# Fitting a nanobody to a DUF2695 protein

How can a binder cover a patch where tryptophan, leucine and cysteine lie alongside arginines? Oily surfaces tend to favor burial, while charged groups need water or a polar partner. This is the problem facing a nanobody against a DUF2695 domain-containing protein from Nocardioides. All structures and binding outcomes here are computed, not measured.

Target: MSETSVALEAERYLQAVVEAEPQEGECLVCFVTRMVEEHGCDTTYLWARRFRDLRSPTATGLEKRYWERLITCDCLIGHAHRLVQELMVRDVHTDELEPPLHQPSCAGVRRTSTQACANWERVRRA

Starting nanobody: QVQLQESGGGLVQAGGSLRLSCAASGSNVRLNIMGWYRQAPGKQRELVAVIYKGNPRYADSVKGRFTISRDNAKNTVYLQMDSLRPEDTAVYYCNAVSVELGFYDYWGQGTQVTVSS

Computed backbone of the complex, before any changes:
Amino acid sequence: MSETSVALEAERYLQAVVEAEPQEGECLVCFVTRMVEEHGCDTTYLWARRFRDLRSPTATGLEKRYWERLITCDCLIGHAHRLVQELMVRDVHTDELEPPLHQPSCAGVRRTSTQACANWERVRRA
Amino acid sequence: QVQLQESGGGLVQAGGSLRLSCAASGSNVRLNIMGWYRQAPGKQRELVAVIYKGNPRYADSVKGRFTISRDNAKNTVYLQMDSLRPEDTAVYYCNAVSVELGFYDYWGQGTQVTVSS
């Protein structure tokens, strides 16, 4: 195996690892939403746990707090939030606000925060 | 229009068992997530068990005692409740969620479970 071939494989591995981890400043909700869109939801807290393990390992109550809010999996984490009104777009035909076509860049959070960034507000389920 | 009908509640002595059923009818909407919630007097409604894509999840307080299952052909979800305790006394509500309708919730009317000491 050539030195060039080994280096290319290592670079691809590193890129895949970076893409499947929270980006610098990325909040939990942005990360989980991105991961669910790319990889789907396995009906657990897979991506939320990955975020916690990498960014905030002492937040051991994260899953219990979601369960208590009736949020049982990663896709429900995403649907328990909506973009703040300032980031929504108005549909010219219905005159109703709707999310933009592409998710806005994360507004940033402290490295160890498990909170949603300023782009999001909570939506209560019935 | 989806309708959820619970059955199987009642009075049972501590240590006993009950099996709740919830039949969904009246719609061609896919019900992706089904589950059971309960509400005791003076308490907030809490999630007891949920089943999604065949994967059950449970509240810590019922793990090992309750079993949720689903029969997709009958569009029915079940909650087998074993080793019942007085603190399990509550109205149990069936819930179903349609993902394609934006995580829209459907609720049953509730069935009373009373566990006597």

Numbering runs sequentially along each chain, without an antibody scheme. All replacements are in the binder, and each mutant is built on and compared with the best design so far.

## Ile33Phe/Tyr58Phe

Ile33 in CDR1 rests on target Leu76, and Tyr58 in CDR2 grazes target Trp67. Would Ile33Phe/Tyr58Phe be a step backward?

Yes, predicted binding worsens sharply, and no reliable pose emerges. A ring may be too bulky beside Leu76, but the two replacements cannot be judged separately.

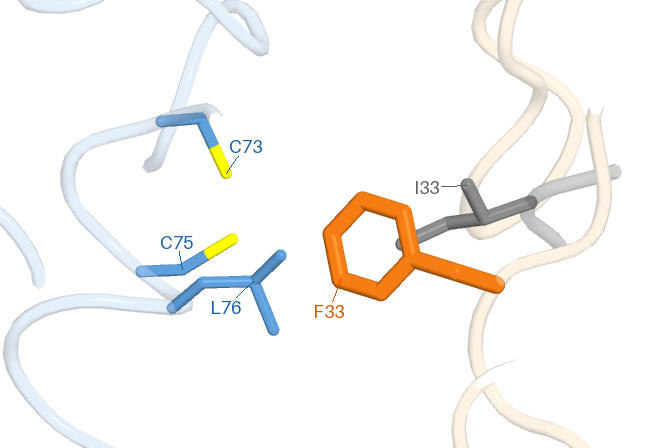
Ile33Phe near Cys73, Cys75 and Leu76, with the old side chain gray, the new one orange and target residues blue. These views use one predicted model apiece and draw its polar contacts as dashes; some don't hold up in repeat predictions, and the text doesn't count them.

## Tyr52Leu/Arg57Lys

In CDR2, Tyr52 lies against target Cys73 and Cys75. Arg57 touches target Trp67 and hydrogen-bonds to the backbone of Thr43 and Thr72. Does Tyr52Leu/Arg57Lys strengthen binding?

No, modelled binding is far weaker, with no dependable placement. Leucine lacks the flat face that may suit the cysteines, though lysine could also contribute.

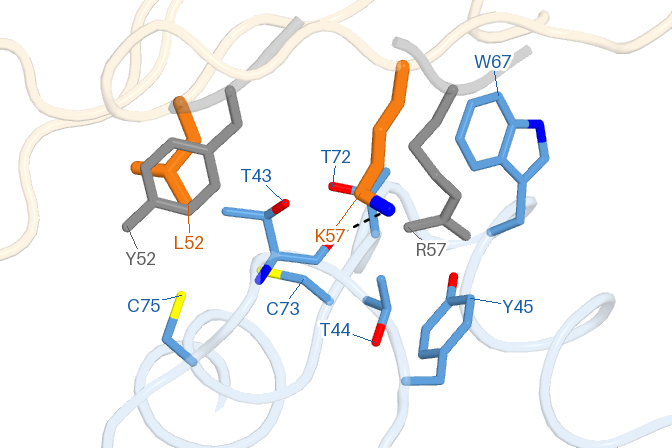
Tyr52Leu/Arg57Lys near target Thr43, Trp67, Thr72, Cys73 and Cys75.

## Asn55Glu/Asp105Asn

Asn55 in CDR2 hydrogen-bonds to target Thr43, while Asp105 in CDR3 forms a salt bridge with target Arg125. Does Asn55Glu/Asp105Asn leave the target more firmly bound?

No, less firmly, by prediction, and the pose is uncertain. Asparagine removes the charge that pairs with Arg125, and glutamate cannot donate a hydrogen bond as Asn55 can. Either might matter.

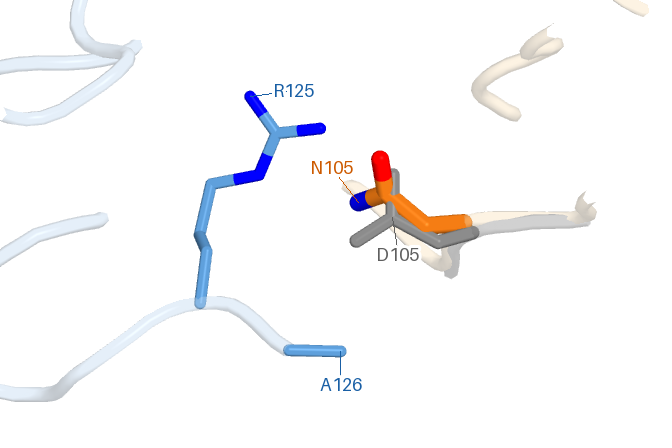
Asp105Asn, overlaid on the earlier pose, near target Arg125 and Ala126.

## Tyr52Lys/Asp105Tyr

Tyr52 covers the target's cysteines, and Asp105 pairs with its Arg125. Would Tyr52Lys/Asp105Tyr set the binder back?

Yes, by a wide predicted margin, leaving no trustworthy pose. Putting a charge against the cysteines while removing the arginine's partner plausibly harms both areas.

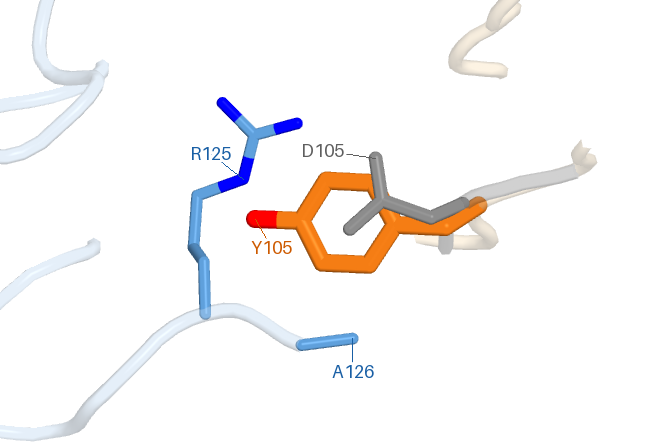
Asp105Tyr, overlaid on the earlier pose, beside target Arg125 and Ala126.

## Arg57Asn/Val97Ile

Arg57 reaches target Trp67 and the backbone of Thr43 and Thr72, while Val97 in CDR3 only brushes target Arg125. Does Arg57Asn/Val97Ile tighten binding?

No, computed binding is much weaker. With no credible pose to inspect, contacts cannot explain the loss or assign it to either replacement.

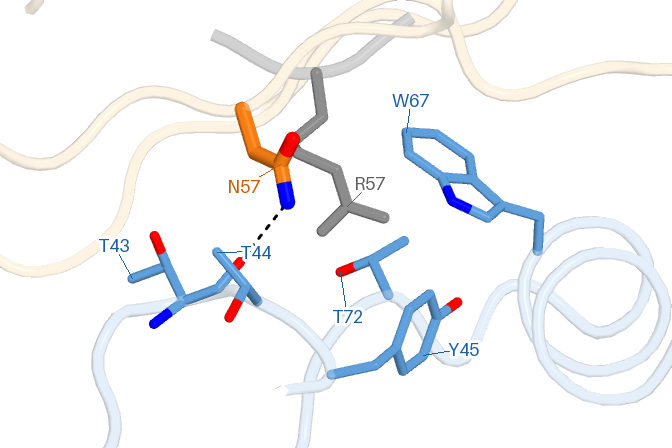
Arg57Asn near target Thr43, Trp67 and Thr72.

## Tyr58Asp/Gly102Asp

Tyr58 skims target Trp67, and Gly102 in CDR3 has no consistent contact. Is the target held more firmly after Tyr58Asp/Gly102Asp?

Yes, more firmly in the prediction, and this becomes the best design so far. Asp102 forms a salt bridge with target Arg82 and touches Val123, while binder Phe103 gains contact with target Ala80. Asp58 still only skims Trp67. The new charge pair is the likelier cause, though it is not tested alone.

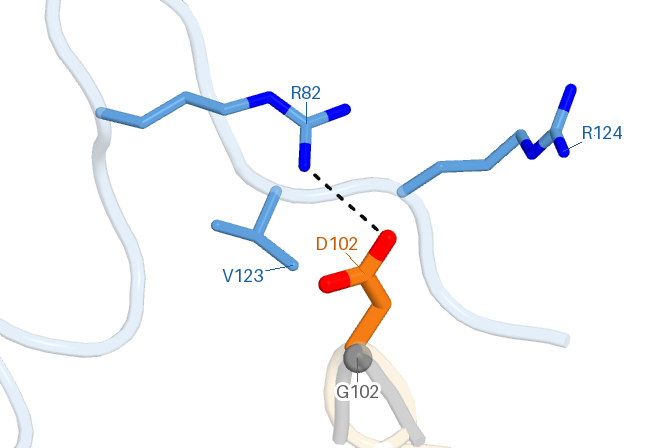
Gly102Asp near target Arg82, Val123 and Arg124, with the old binder overlaid on the new pose.

## Tyr52Asn/Ala59Gly

Tyr52 now contacts target Leu76 as well as the cysteines, and Ala59 in CDR2 sits against target Trp67. Would Tyr52Asn/Ala59Gly be a step backward?

Yes, predicted binding worsens. The pose shifts, Asn52 meets target Thr43 instead, and Gly59 scarcely reaches Trp67. Binder Arg57 picks up target Tyr45, but contacts with target Leu70 and His79 are lost elsewhere. Shrinking both side chains probably removes packing that positions the binder.

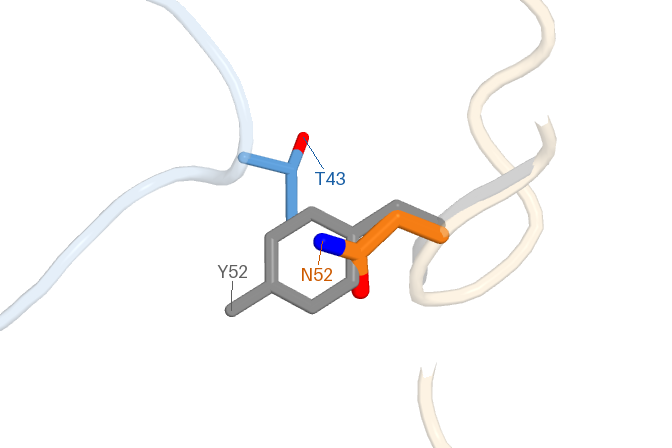
Tyr52Asn near target Thr43, with the old binder overlaid on the new pose.

## Val99Pro/Tyr104Phe

In CDR3, Val99 leans on target His79, and Tyr104 has no lasting contact. Does Val99Pro/Tyr104Phe strengthen binding?

No, binding is expected to weaken. Pro99 touches target Leu76 as well as His79, and Phe104 reaches target Ala126, so the contacts do not explain the decline. Proline may constrain the loop unfavorably.

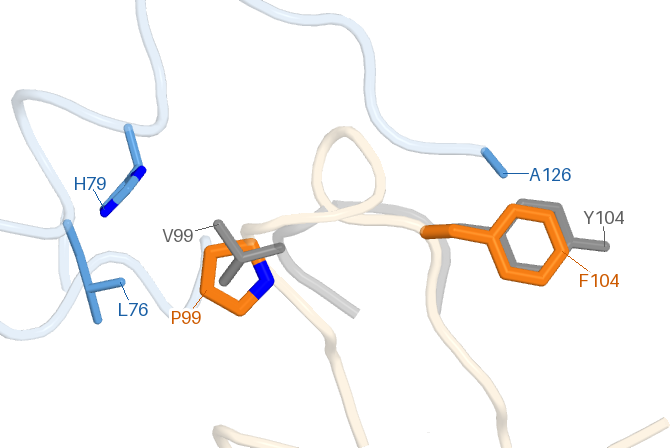
Val99Pro/Tyr104Phe with target Leu76, His79 and Ala126.

## Asp102Ser/Asp105Tyr

Asp102 pairs with target Arg82 and touches Val123, while Asp105 pairs with target Arg125. Does Asp102Ser/Asp105Tyr give a firmer hold?

No, the modelled hold is far looser. Ser102 hardly meets the target. Tyr105 lies against target Arg69, Leu70 and Arg125 and hydrogen-bonds to the Arg69 backbone, but this apparently cannot make up for the lost salt bridges.

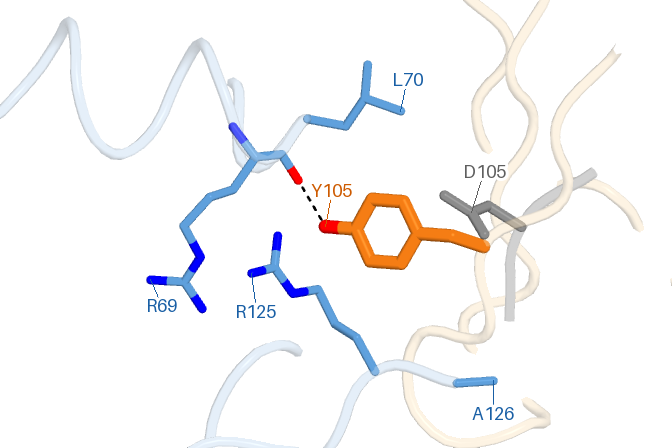
Asp105Tyr among target Arg69, Leu70, Arg125 and Ala126.

## Arg57Phe/Asp105Pro

Arg57 touches target Trp67 and bonds to the Thr72 backbone, and Asp105 is bridged to target Arg125. Would Arg57Phe/Asp105Pro cost the binder ground?

Yes, a great deal in the prediction, and no convincing pose is found. Neither new side chain can form hydrogen bonds or a salt bridge, which may account for the drop.

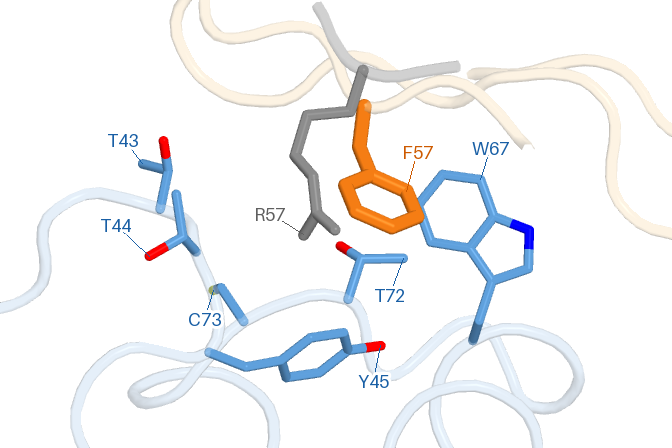
Arg57Phe, overlaid on the earlier pose, near target Thr43, Trp67 and Thr72.

## Arg57Gln/Phe103Trp

Arg57 engages target Trp67 and the Thr72 backbone. Phe103 in CDR3 nestles among target Leu76, His79, Ala80, Val123 and Arg125. Does Arg57Gln/Phe103Trp strengthen binding?

Yes, predicted binding strengthens, and both replacements are kept. Gln57 preserves the arginine's contacts without its charge. Trp103 adds target Leu70 and a hydrogen bond to the His79 backbone. Elsewhere, binder Asn55 bonds to the target's Thr43 backbone, and binder Tyr37 leaves Leu70. Tryptophan's larger ring and its NH plausibly suit this pocket, though glutamine may share the credit.

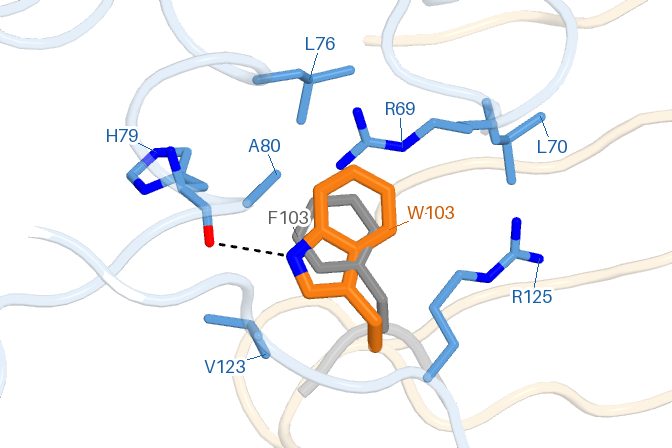
Phe103Trp among target Leu70, Leu76, His79, Ala80, Val123 and Arg125.

## Gln57Ser/Tyr104Met

Gln57 touches target Trp67 and bonds to the Thr72 backbone, while Tyr104 now rests on target Ala126. Is the target bound more firmly with Gln57Ser/Tyr104Met?

Yes, the computed hold is firmer, making this the best design so far. Ser57 gives up the Thr72 bond but hydrogen-bonds to Trp67 while staying against it. Met104 makes no persistent contact. A small hydroxyl group may fit well beside the tryptophan, although an indirect effect of methionine remains possible.

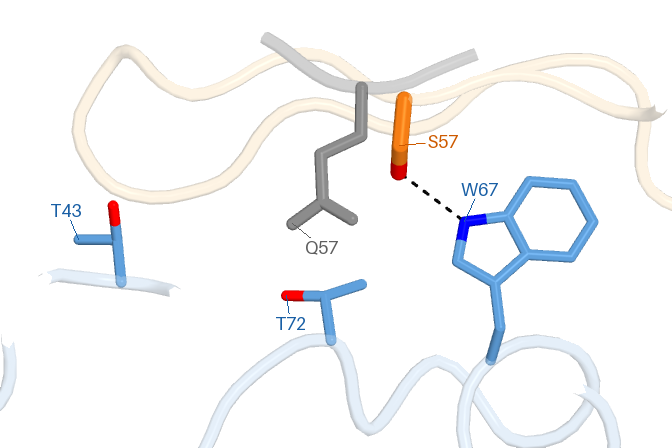
Gln57Ser near target Thr43, Trp67 and Thr72.

## Ser57Glu/Val97Thr

Ser57 touches and hydrogen-bonds to target Trp67, and Val97 just grazes target Leu70. Would Ser57Glu/Val97Thr be a step backward?

Yes, modelled binding worsens. Glu57 still touches Trp67 but loses the hydrogen bond, and binder Ala59 loses contact with that ring. Thr97 and binder Ile33 settle against Leu70, apparently without compensating. A charged group may sit poorly beside Trp67.

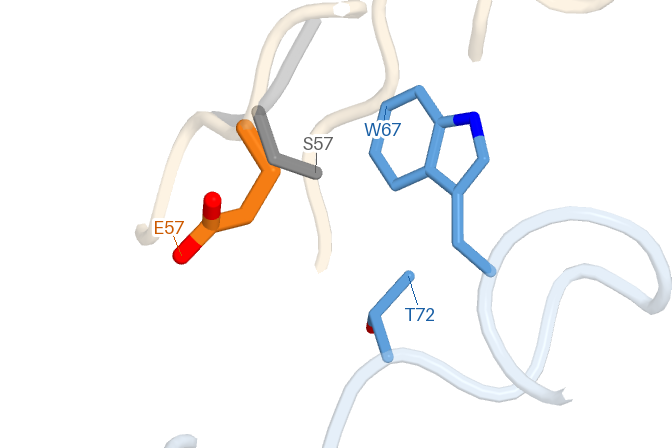
Ser57Glu near target Trp67 and Thr72.

## Ser57Asp/Val99Tyr

Ser57 lies against target Trp67 and bonds to it, while Val99 contacts target His79. Does Ser57Asp/Val99Tyr improve binding?

No, predicted binding is weaker. Asp57 keeps the hydrogen bond but loses close packing with Trp67. Tyr99 meets target Leu76 and His79, and binder Ile33 gains target Leu70. An acid at 57 again accompanies a decline, but so does replacing Val99, so the cause remains open.

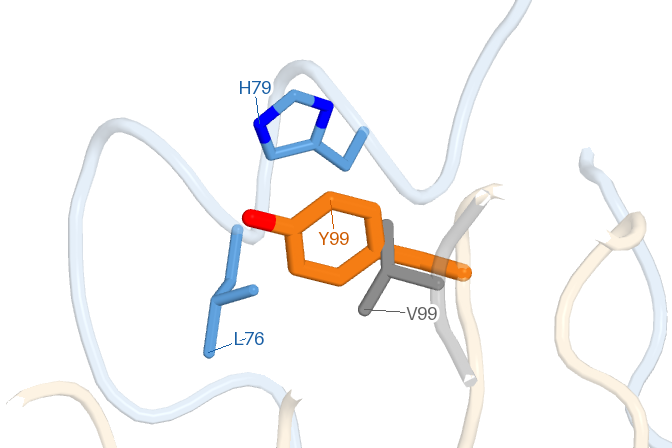
Val99Tyr beside target Leu76 and His79.

## Val50Phe/Tyr52Ile

Val50 in CDR2 fits against target Trp67, Leu70 and Thr72, and Tyr52 covers target Cys73, Cys75 and Leu76. Does Val50Phe/Tyr52Ile leave the target more firmly bound?

No, far less firmly by prediction, and no reliable pose remains. Phenylalanine may crowd a space sized for valine, while isoleucine may not reproduce tyrosine's broad face.

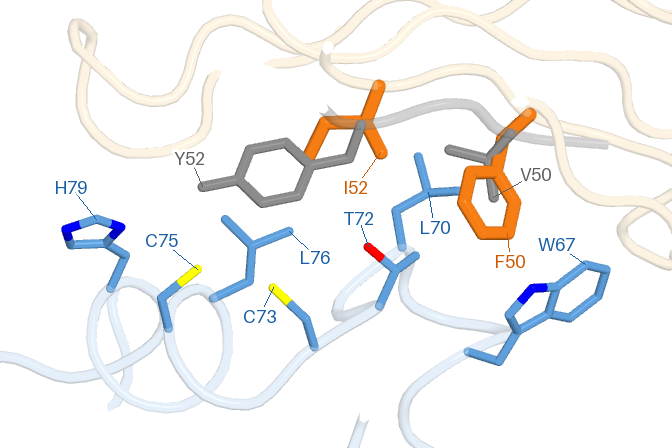
Val50Phe/Tyr52Ile near target Trp67, Leu70, Thr72, Cys73, Cys75 and Leu76.

## What does this target want from a binder?

The best design overall carries Arg57Ser/Tyr58Asp/Gly102Asp/Phe103Trp/Tyr104Met. It is predicted to bind far better than the starting nanobody, with a confidently modelled interface.

Final nanobody: QVQLQESGGGLVQAGGSLRLSCAASGSNVRLNIMGWYRQAPGKQRELVAVIYKGNPSDADSVKGRFTISRDNAKNTVYLQMDSLRPEDTAVYYCNAVSVELDWMDYWGQGTQVTVSS

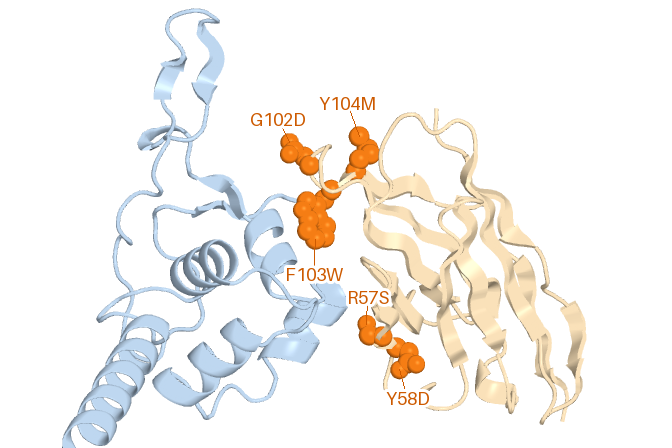
The final complex, with the target pale blue, the binder pale orange and side chains that differ from the start as orange spheres.

In CDR3, the predictions favor a large aromatic residue flanked by acids. Trp103 fills the pocket around target Leu76, His79 and Val123, while Asp102 and Asp105 pair with target Arg82 and Arg125.

In CDR2, they favor Tyr52 over the target's cysteines, Asn55 bonding to target Thr43, and a small, neutral, polar Ser57 at target Trp67. Binder Leu47, Val50 and Ala59 supply nonpolar packing around that tryptophan, while Ile33 and Val99 cover target Leu76 and His79.

Replacements came in pairs, so individual lessons remain inferences. Still, the predictions argue against replacing Tyr52 or Val99, removing the CDR3 acids, placing an acid at 57, or forcing rings into 33 and 50. Extra contacts alone do not ensure better predicted binding.